# Fitting a minibinder to a helical patch on serine acetyltransferase

The site posed a problem of mixed chemistry: greasy methionine, valine, isoleucine and aromatic side chains lay beside lysines and arginines, so a binder had to cover a nonpolar surface while accommodating positive charge. The target was serine acetyltransferase from Bacillus, possibly one domain of it, and the binder was a helical protein of 63 residues. All structures and outcomes here were computed, and none was tested experimentally.

Target sequence: MSSRLNEIMKNDFARYSTNYNMKNFVSLFIKNKGFRYTYILRKCNFYFTNNKKIMFNIYRLILKRYQVKFGLEIPYETKIGDGIYIGHIGGIVVNGKSKIGKNVNILNGVLLGYEPRGKRKGCPTIGDKVWIGSHAVIVGNVAIGNNVVIAPNSFVNFDVPNNSVVFGNPAKVISNKNATESYVNNAIQ

Starting binder: SELEKLFEELEKAAEEFRSSDDKEEAFRKIMSVVDKIAKIAGDNEETIDRIPMLIMKYKVRRD

This is the structural model for those sequences.
């Protein structure tokens, strides 16, 4: 198949486990809801972008079923960099016009949402190496930089610089060059 | 072929998983067949794609 799709799958796998092979891949697929959803999402996006209508429709239906069953709304159109990690399942909503970088963790209850009005009309752009804690809300056309931790329950409707820890509602931003240390594990290159 | 016989065996193991009283044993049986497939096919991408489809078809989950 596509060598790029295989690279993406290996990079997503690497966020969860250290030794890529068929046996370990199948074991993770059976045991981990987040990885299984990511696999289905990547396949669905691949068949959509390559105009493989039959396989796209098969995977689109599978994805829809998983979205309902697990409470995950990350559309197949969403631009998502390698090494996505979905930590806990439930209550995740991502607007498909959002952009997500490499090595991003998304925990349960996260909202990447649309702002319909004003200077921040639009959806978020998330950088690389970003940890998004449970029930964090990021809305509007805002840019989240690289190496950023967004603490659980934070409300973010503003740009966040690189190397930051963000927490609270109203949210505060603290500079930290080691922000994602111990949070974003097994980061891929 | 030997590979197709192994896929028939995998499908049967996956089907039996759903009704098994011992999910750990049923899981090990599935992984035993996967190991045999891996030894023949290696990391062949077409073979890799077939396994998740069977797992999903029979709702084989340990989560």
């Amino acid at each position: 198949m596509s060598s790029r799709l295989n690279e993406i799958m290996k990079n997503d796998f690497a966020r969860y486990s250290t030794n890529y092979n068929m046996k370990n891949f199948v074991s993770l697929f059976i045991k981990n809801k987040g990885f299984r959803y990511t696999y289905i999402l990547r396949k669905c996006n691949f068949y959509f972008t390559n105009n493989k209508k039959i396989m796209f429709n098969i995977y689109r239906l599978i994805l829809k079923r998983y979205q309902v069953k697990f409470g995950l709304e990350i559309p197949y159109e969403t631009k998502i960099g390698d090494g996505i990690y979905i930590g806990h399942i439930g209550g995740i909503v991502v607007n498909g016009k959002s952009k997500i970088g490499k090595n991003v963790n998304i925990l349960n209850g996260v909202l990447l949402g649309y702002e319909p009005r004003g200077k921040r009309k639009g959806c978020p752009t998330i950088g690389d190496k970003v940890w998004i804690g449970s029930h964090a809300v990021i809305v509007g056309n805002v840019a989240i930089g690289n190496n950023v931790v967004i603490a659980p329950n934070s409300f973010v409707n503003f740009d966040v610089p690189n190397n930051s820890v963000v927490f609270g509602n109203p949210a505060k931003v603290i500079s930290n060059k080691n922000a994602t240390e111990s949070y974003v594990n097994n980061a891929i290159q | 072929s030997e590979l197709e016989k192994l896929f028939e065996e995998l499908e049967k193991a996956a089907e039996e998983f759903r009704s098994s009283d011992d999910k750990e044993e049923a899981f090990r049986k599935i992984m035993s067949v996967v190991d045999k497939i891996a030894k023949i096919a290696g990391d062949n991408e077409e073979t890799i794609d077939r396994i998740p489809m069977l797992i999903m078809k029979y709702k084989v989950r340990r989560d």

Each mutant was made from the running best and compared with it. Mutations always refer to the binder.

## The two helices around the target's Ile30

The first mutant was Phe27Val/Ile37Arg, both in helix 2. Phe27 had rested against the target's Ile30 and Lys31, while Ile37 only grazed its Met22. The pair was predicted to be very harmful, and no reliable binding arrangement emerged. Losing the ring or adding a positive charge near a basic surface could each have been responsible.

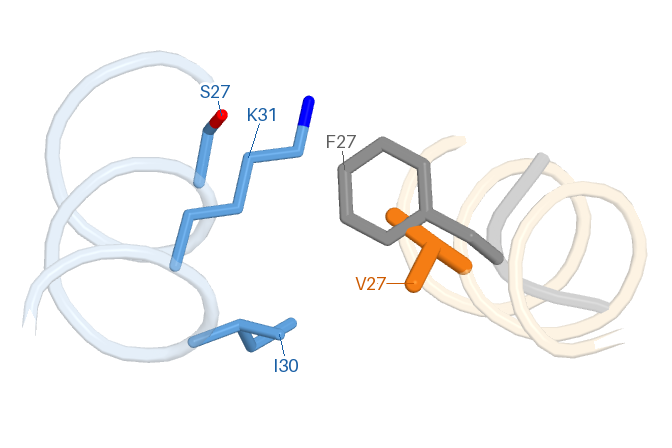
Phe27Val beside the target's Ser27, Ile30 and Lys31, with the old side chain gray, the new one orange and target residues blue. Throughout, dashed lines are the polar contacts of just the one model drawn; the text counts only contacts that most of the models share.

Ile55Gln changed a helix 3 residue that lay against the target's Phe29 and Ile30. The modelled interface deteriorated sharply, and the binder could not be placed with confidence. A polar amide was probably a poor substitute for hydrocarbon on this greasy surface.

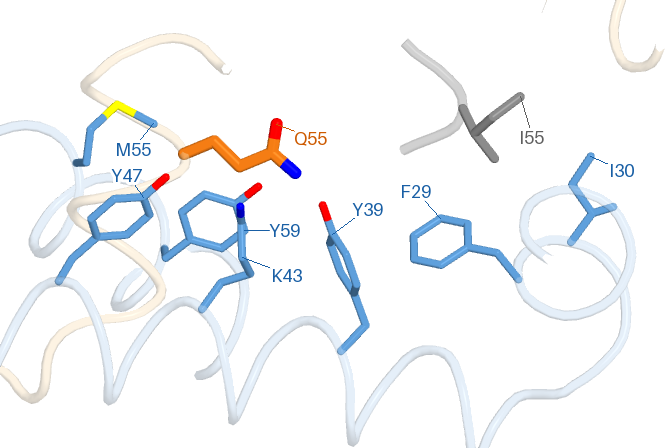
Ile55Gln, overlaid on the earlier design's pose, with target residues including Phe29, Ile30 and Tyr39.

## The C-terminal tail and the helices leading to it

Gly42Asp/Arg62Pro altered two loops. Gly42 had brushed the target's Met22; Arg62, in the tail, touched its Ile30 and Lys31 and made a backbone-to-backbone hydrogen bond with Ile30. This combination was predicted to be harmful. Asp42 found no steady partner, and Pro62 kept only the Lys31 contact. Proline has no backbone NH to donate, which may explain the lost bond, although replacing the flexible glycine could also have mattered.

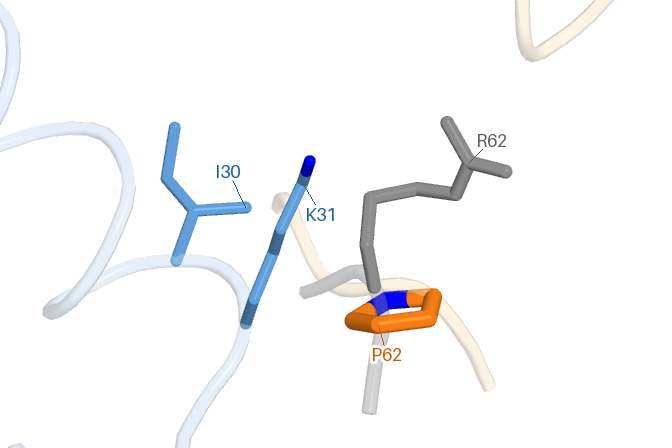
Arg62Pro with the target's Ile30 and Lys31.

In Ala38Phe/Arg61Trp, the alanine of helix 2 had touched the target's Met22, and the tail arginine had leaned on its Arg36, close to the like charges of Arg36 and Lys69. The modelled interface deteriorated. The rings kept the Met22 and Arg36 contacts, but the binder's Arg62 lost its hold on the target's Ile30 and Lys31. Added bulk may have displaced the tail, outweighing any relief from repulsion.

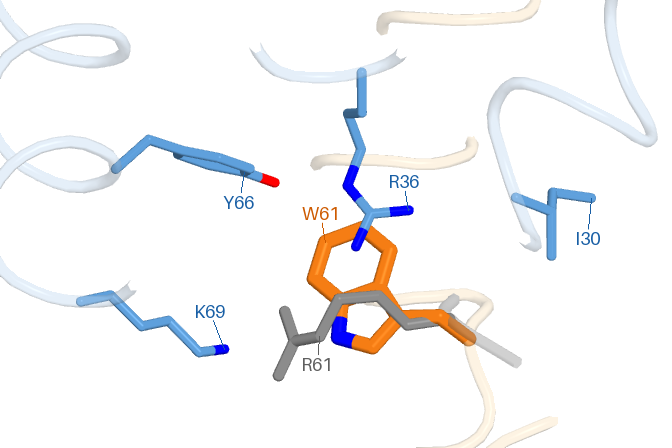
Arg61Trp among the target's Ile30, Arg36, Tyr66 and Lys69.

Phe27Trp/Glu45Lys replaced the ring on the target's Ile30 and Lys31, along with a helix 3 glutamate hydrogen-bonded to its Asn6. The prediction was strongly harmful. Trp27 kept both contacts and added the target's Ser27, but Lys45 scarcely reached Asn6, and the binder's Asp63 traded its salt bridge with Arg36 for one with Lys33. Charge reversal near a basic target was a plausible cause, though the larger ring could not be cleared.

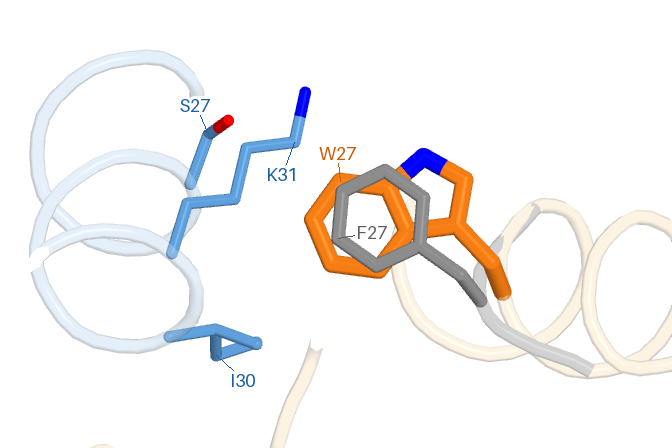
Phe27Trp with the target's Ser27, Ile30 and Lys31.

Arg61Ser/Asp63Asn removed two charges from the tail: the arginine near the target's Arg36 and Lys69, and the aspartate that touched Lys31 and Lys33 and paired with Arg36. The modelled interface improved, and this mutant became the running best. Ser61 made only glancing contacts, while Asn63 formed a backbone hydrogen bond to the target's Lys33. The binder's Val60 gained a backbone hydrogen bond to Arg36, its Met56 reached Tyr66, and its Ile37 settled on Met22. Removing repulsion without adding bulk may have helped, but neither mutation was tested alone.

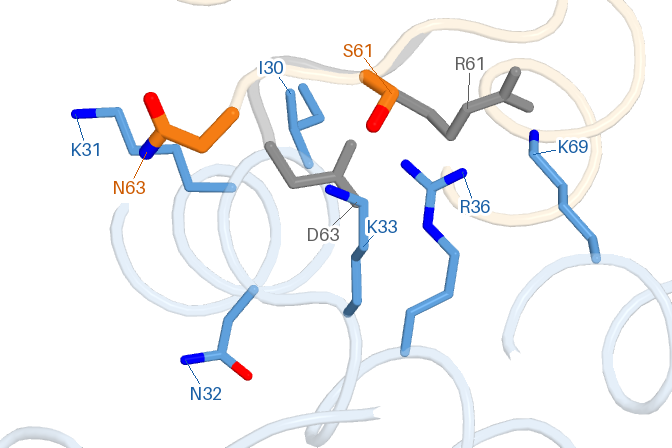
Arg61Ser and Asp63Asn near the target's Ile30, Lys31, Lys33, Arg36 and Lys69.

Ile55Lys/Arg62Phe changed the isoleucine on the target's Phe29 and Ile30, and the arginine whose backbone bonded to Ile30. The pair was predicted to be severely harmful, leaving no dependable model of the complex. As with glutamine, a polar group at position 55 probably suited the nonpolar patch badly; the share due to Phe62 remained unknown.

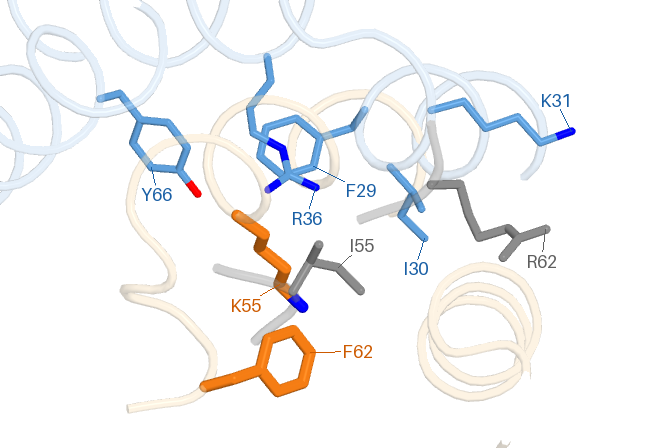
Ile55Lys and Arg62Phe, overlaid on the earlier design's pose, with the target's Phe29, Ile30, Lys31, Arg36 and Tyr66.

## The face over the target's Met22 to Ile30

Phe27Tyr added a hydroxyl to the ring lying on the target's Ile30 and Lys31. It was predicted to be harmless, with no clear gain, and was not carried forward. Tyr27 hydrogen-bonded to the target's Ser27 and kept Ile30 but lost Lys31, perhaps an even trade.

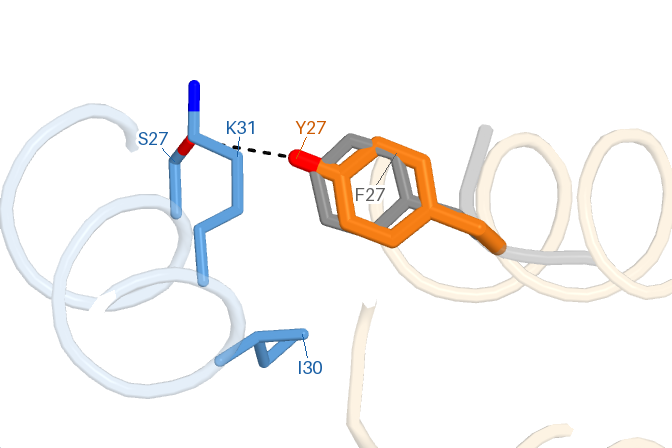
Phe27Tyr beside the target's Ser27, Ile30 and Lys31.

Gly42Ser/Pro52Arg changed the loop glycine near the target's Met22 and a helix 3 proline seated against its Phe29 and Tyr39. The modelled interface deteriorated badly, and the binder's position became uncertain. A long, charged arginine probably fitted poorly in that aromatic hollow, although the loop change may have contributed.

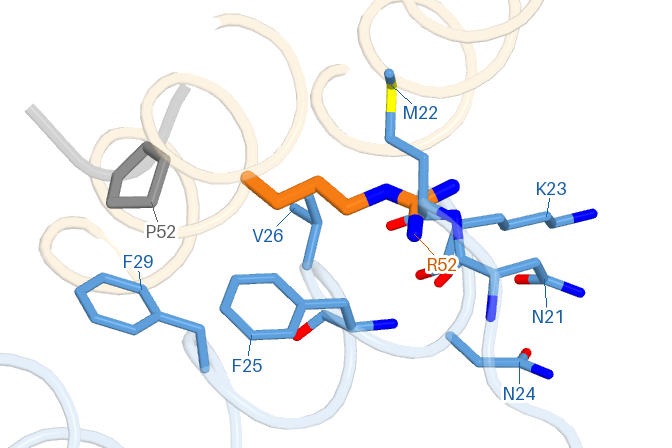
Pro52Arg, overlaid on the earlier design's pose, with target residues including Met22, Phe25, Val26 and Phe29.

Ala38Gln lengthened the small side chain touching the target's Met22. This mutation was predicted to be helpful and joined the running best. Gln38 kept that contact and hydrogen-bonded to the backbone of the target's Lys23, while the binder's Asn63 lost its bond to Lys33. Glutamine apparently suited the rim of the patch, where its stem could pack and its amide could find a polar partner.

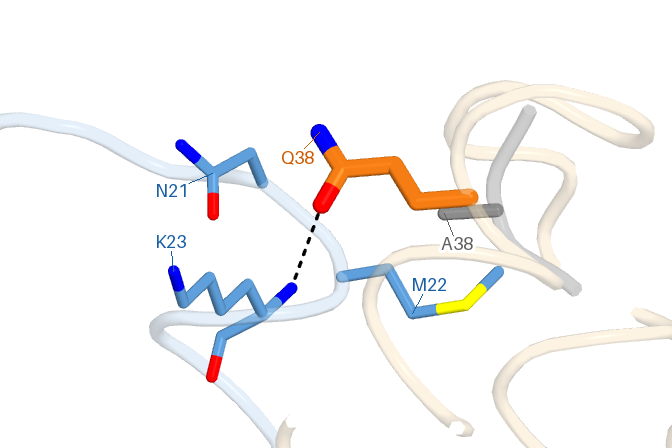
Ala38Gln with the target's Asn21, Met22 and Lys23.

Ile48Lys/Asp49Pro replaced neighbours in helix 3. Ile48 had covered the target's Met22 and Phe25, and Asp49 had a hydrogen bond to its Tyr39 and a salt bridge with its Lys43. The modelled interface deteriorated. Both new residues only skimmed the target, and the binder's Ile37 and Asp43 lost contacts around Met22. Losing nonpolar packing and a charge pair together was the likely cost.

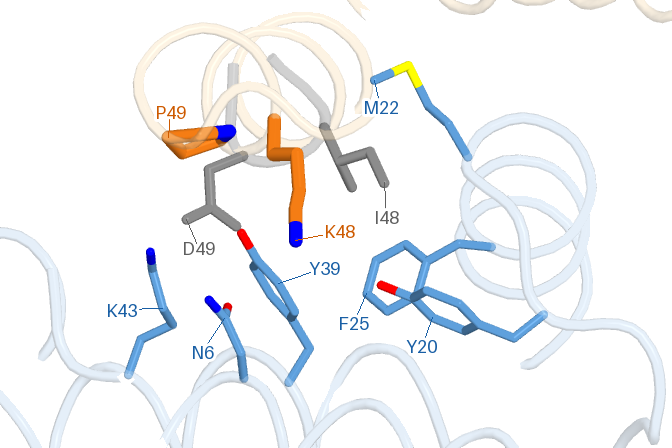
Ile48Lys and Asp49Pro with target residues including Met22, Phe25, Tyr39 and Lys43.

Phe27Tyr/Pro52Leu changed the ring on the target's Ile30 and Lys31 and the proline on its Phe29 and Tyr39. The pair was predicted to be helpful, and both mutations were carried forward. Tyr27 bonded to the target's Ser27 while keeping both earlier contacts. Leu52 retained Phe29 and Tyr39 and also reached Phe25 and Val26. Since tyrosine alone had made little difference in an earlier background, leucine was the likelier source of the gain, presumably by filling the hollow and favoring the helix.

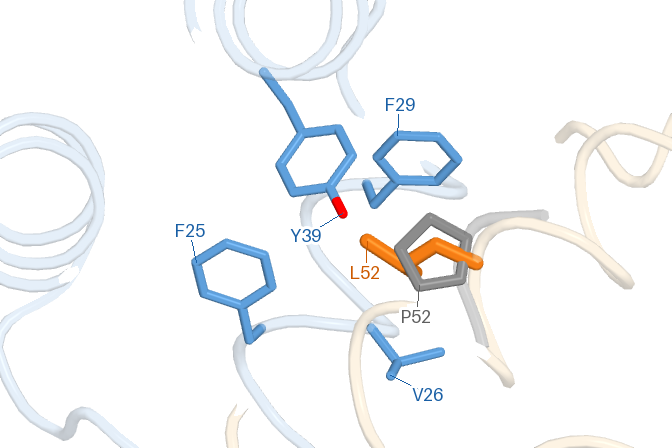
Pro52Leu among the target's Phe25, Val26, Phe29 and Tyr39.

## Helix 3 and the neighbouring stretch of helix 2

Ile48Val/Met53Pro shortened the residue on the target's Met22 and Phe25 and replaced a methionine touching its Ile62. The modelled interface deteriorated. Val48 preserved both contacts, whereas Pro53 had no steady partner. Suspicion therefore fell on the proline, which could also have strained the helix.

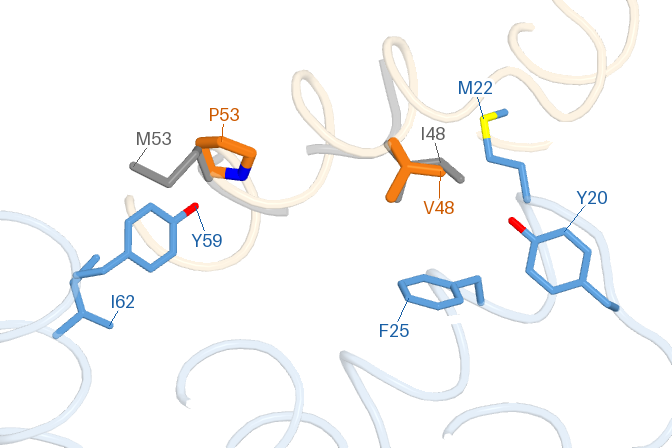
Ile48Val and Met53Pro with the target's Tyr20, Met22, Phe25, Tyr59 and Ile62.

Gln38Thr/Leu52Trp exchanged the glutamine touching the target's Asn21, Met22 and Lys23 backbone, and the leucine surrounded by its Phe25, Val26, Phe29 and Tyr39. This mutant was predicted to be very harmful and yielded no convincing placement. Tryptophan may have overfilled the hollow, and threonine may have been too short to reach Lys23.

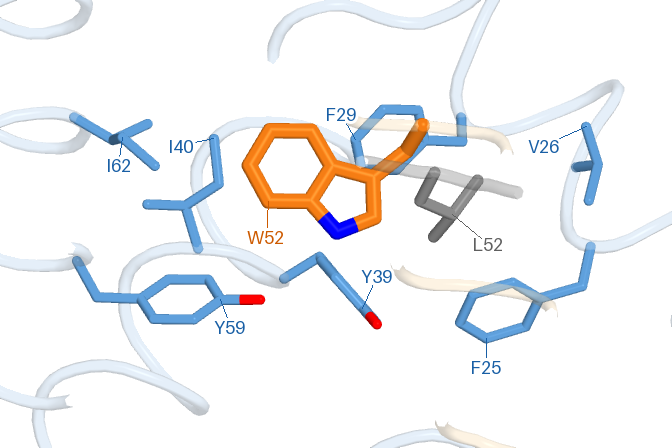
Leu52Trp with target residues including Phe25, Val26, Phe29 and Tyr39.

Ile37Leu rearranged the branching of a side chain resting on the target's Met22. The swap was predicted to be harmless but offered no advantage, so isoleucine stayed. Leu37 touched Met22 only lightly, suggesting that this contact was peripheral.

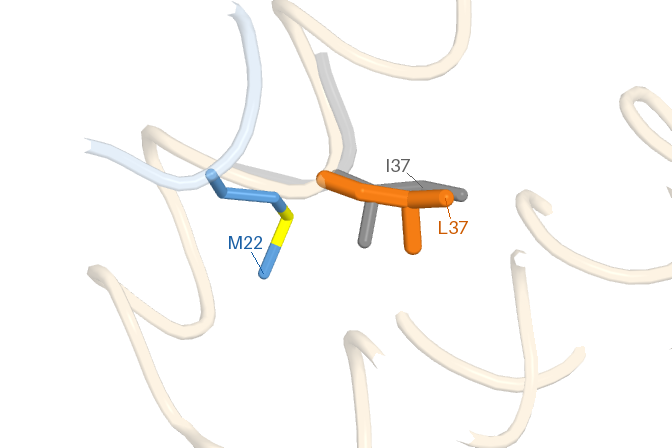
Ile37Leu next to the target's Met22.

Asp49Leu/Met56Phe replaced the aspartate bonded to the target's Tyr39 and Lys43, and a methionine spanning its Phe29, Ile40, Ile62 and Tyr66. The modelled interface deteriorated. Leu49 lost both polar interactions, and Phe56 kept only Ile62 and Tyr66. A rigid ring perhaps followed the surface less well than flexible methionine, but the missing salt bridge could equally have been the cause.

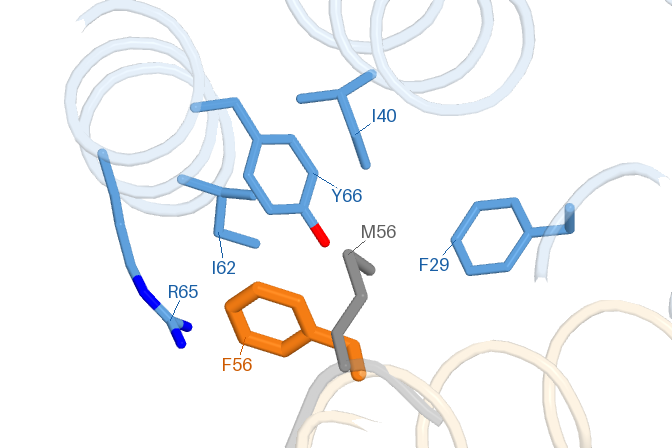
Met56Phe among the target's Phe29, Ile40, Ile62, Arg65 and Tyr66.

## What the target asks of a binder

The overall best design carried Phe27Tyr/Ala38Gln/Pro52Leu/Arg61Ser/Asp63Asn. Its interface was confidently modelled and predicted to be far better than that of the starting binder.

Final binder: SELEKLFEELEKAAEEFRSSDDKEEAYRKIMSVVDKIQKIAGDNEETIDRILMLIMKYKVSRN

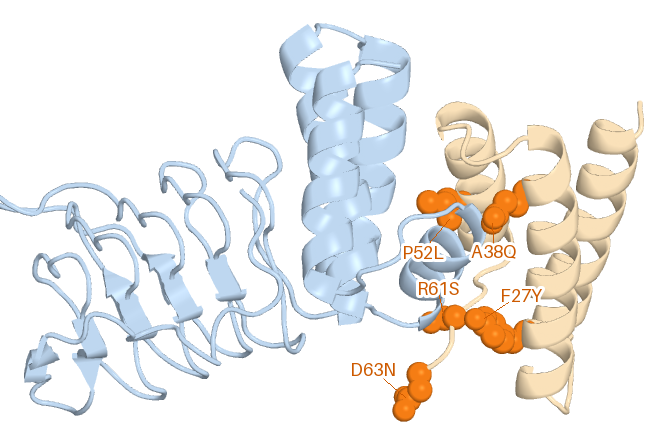
The whole final complex, with the target pale blue, the binder pale orange and side chains that differ from the start as orange spheres.

The predictions favored a nonpolar face over the target's Met22, Phe25, Val26, Phe29 and Ile30. The binder's Ile48, Leu52, Ile55 and Met56 formed its centre, supported by Met31, Val34 and Ile51, which were never varied. Medium-sized, nonpolar side chains suited this centre, and the evidence against a polar residue was most direct at position 55.

At the binder's rim, the predictions favored phenylalanine or tyrosine at 27, glutamine at 38 reaching the target's backbone, and aspartate at 49 facing the target's Tyr39 and Lys43. The tail fared best with small, neutral residues at 61 and 63 and with the backbone bond from Arg62 to the target's Ile30 intact.

The changes to avoid, inferred mostly from paired mutations, were new positive charges on the binding face, bulky rings at 38, 52, 56 or 61, proline at 49, 53 or 62, and replacement of the loop's Gly42.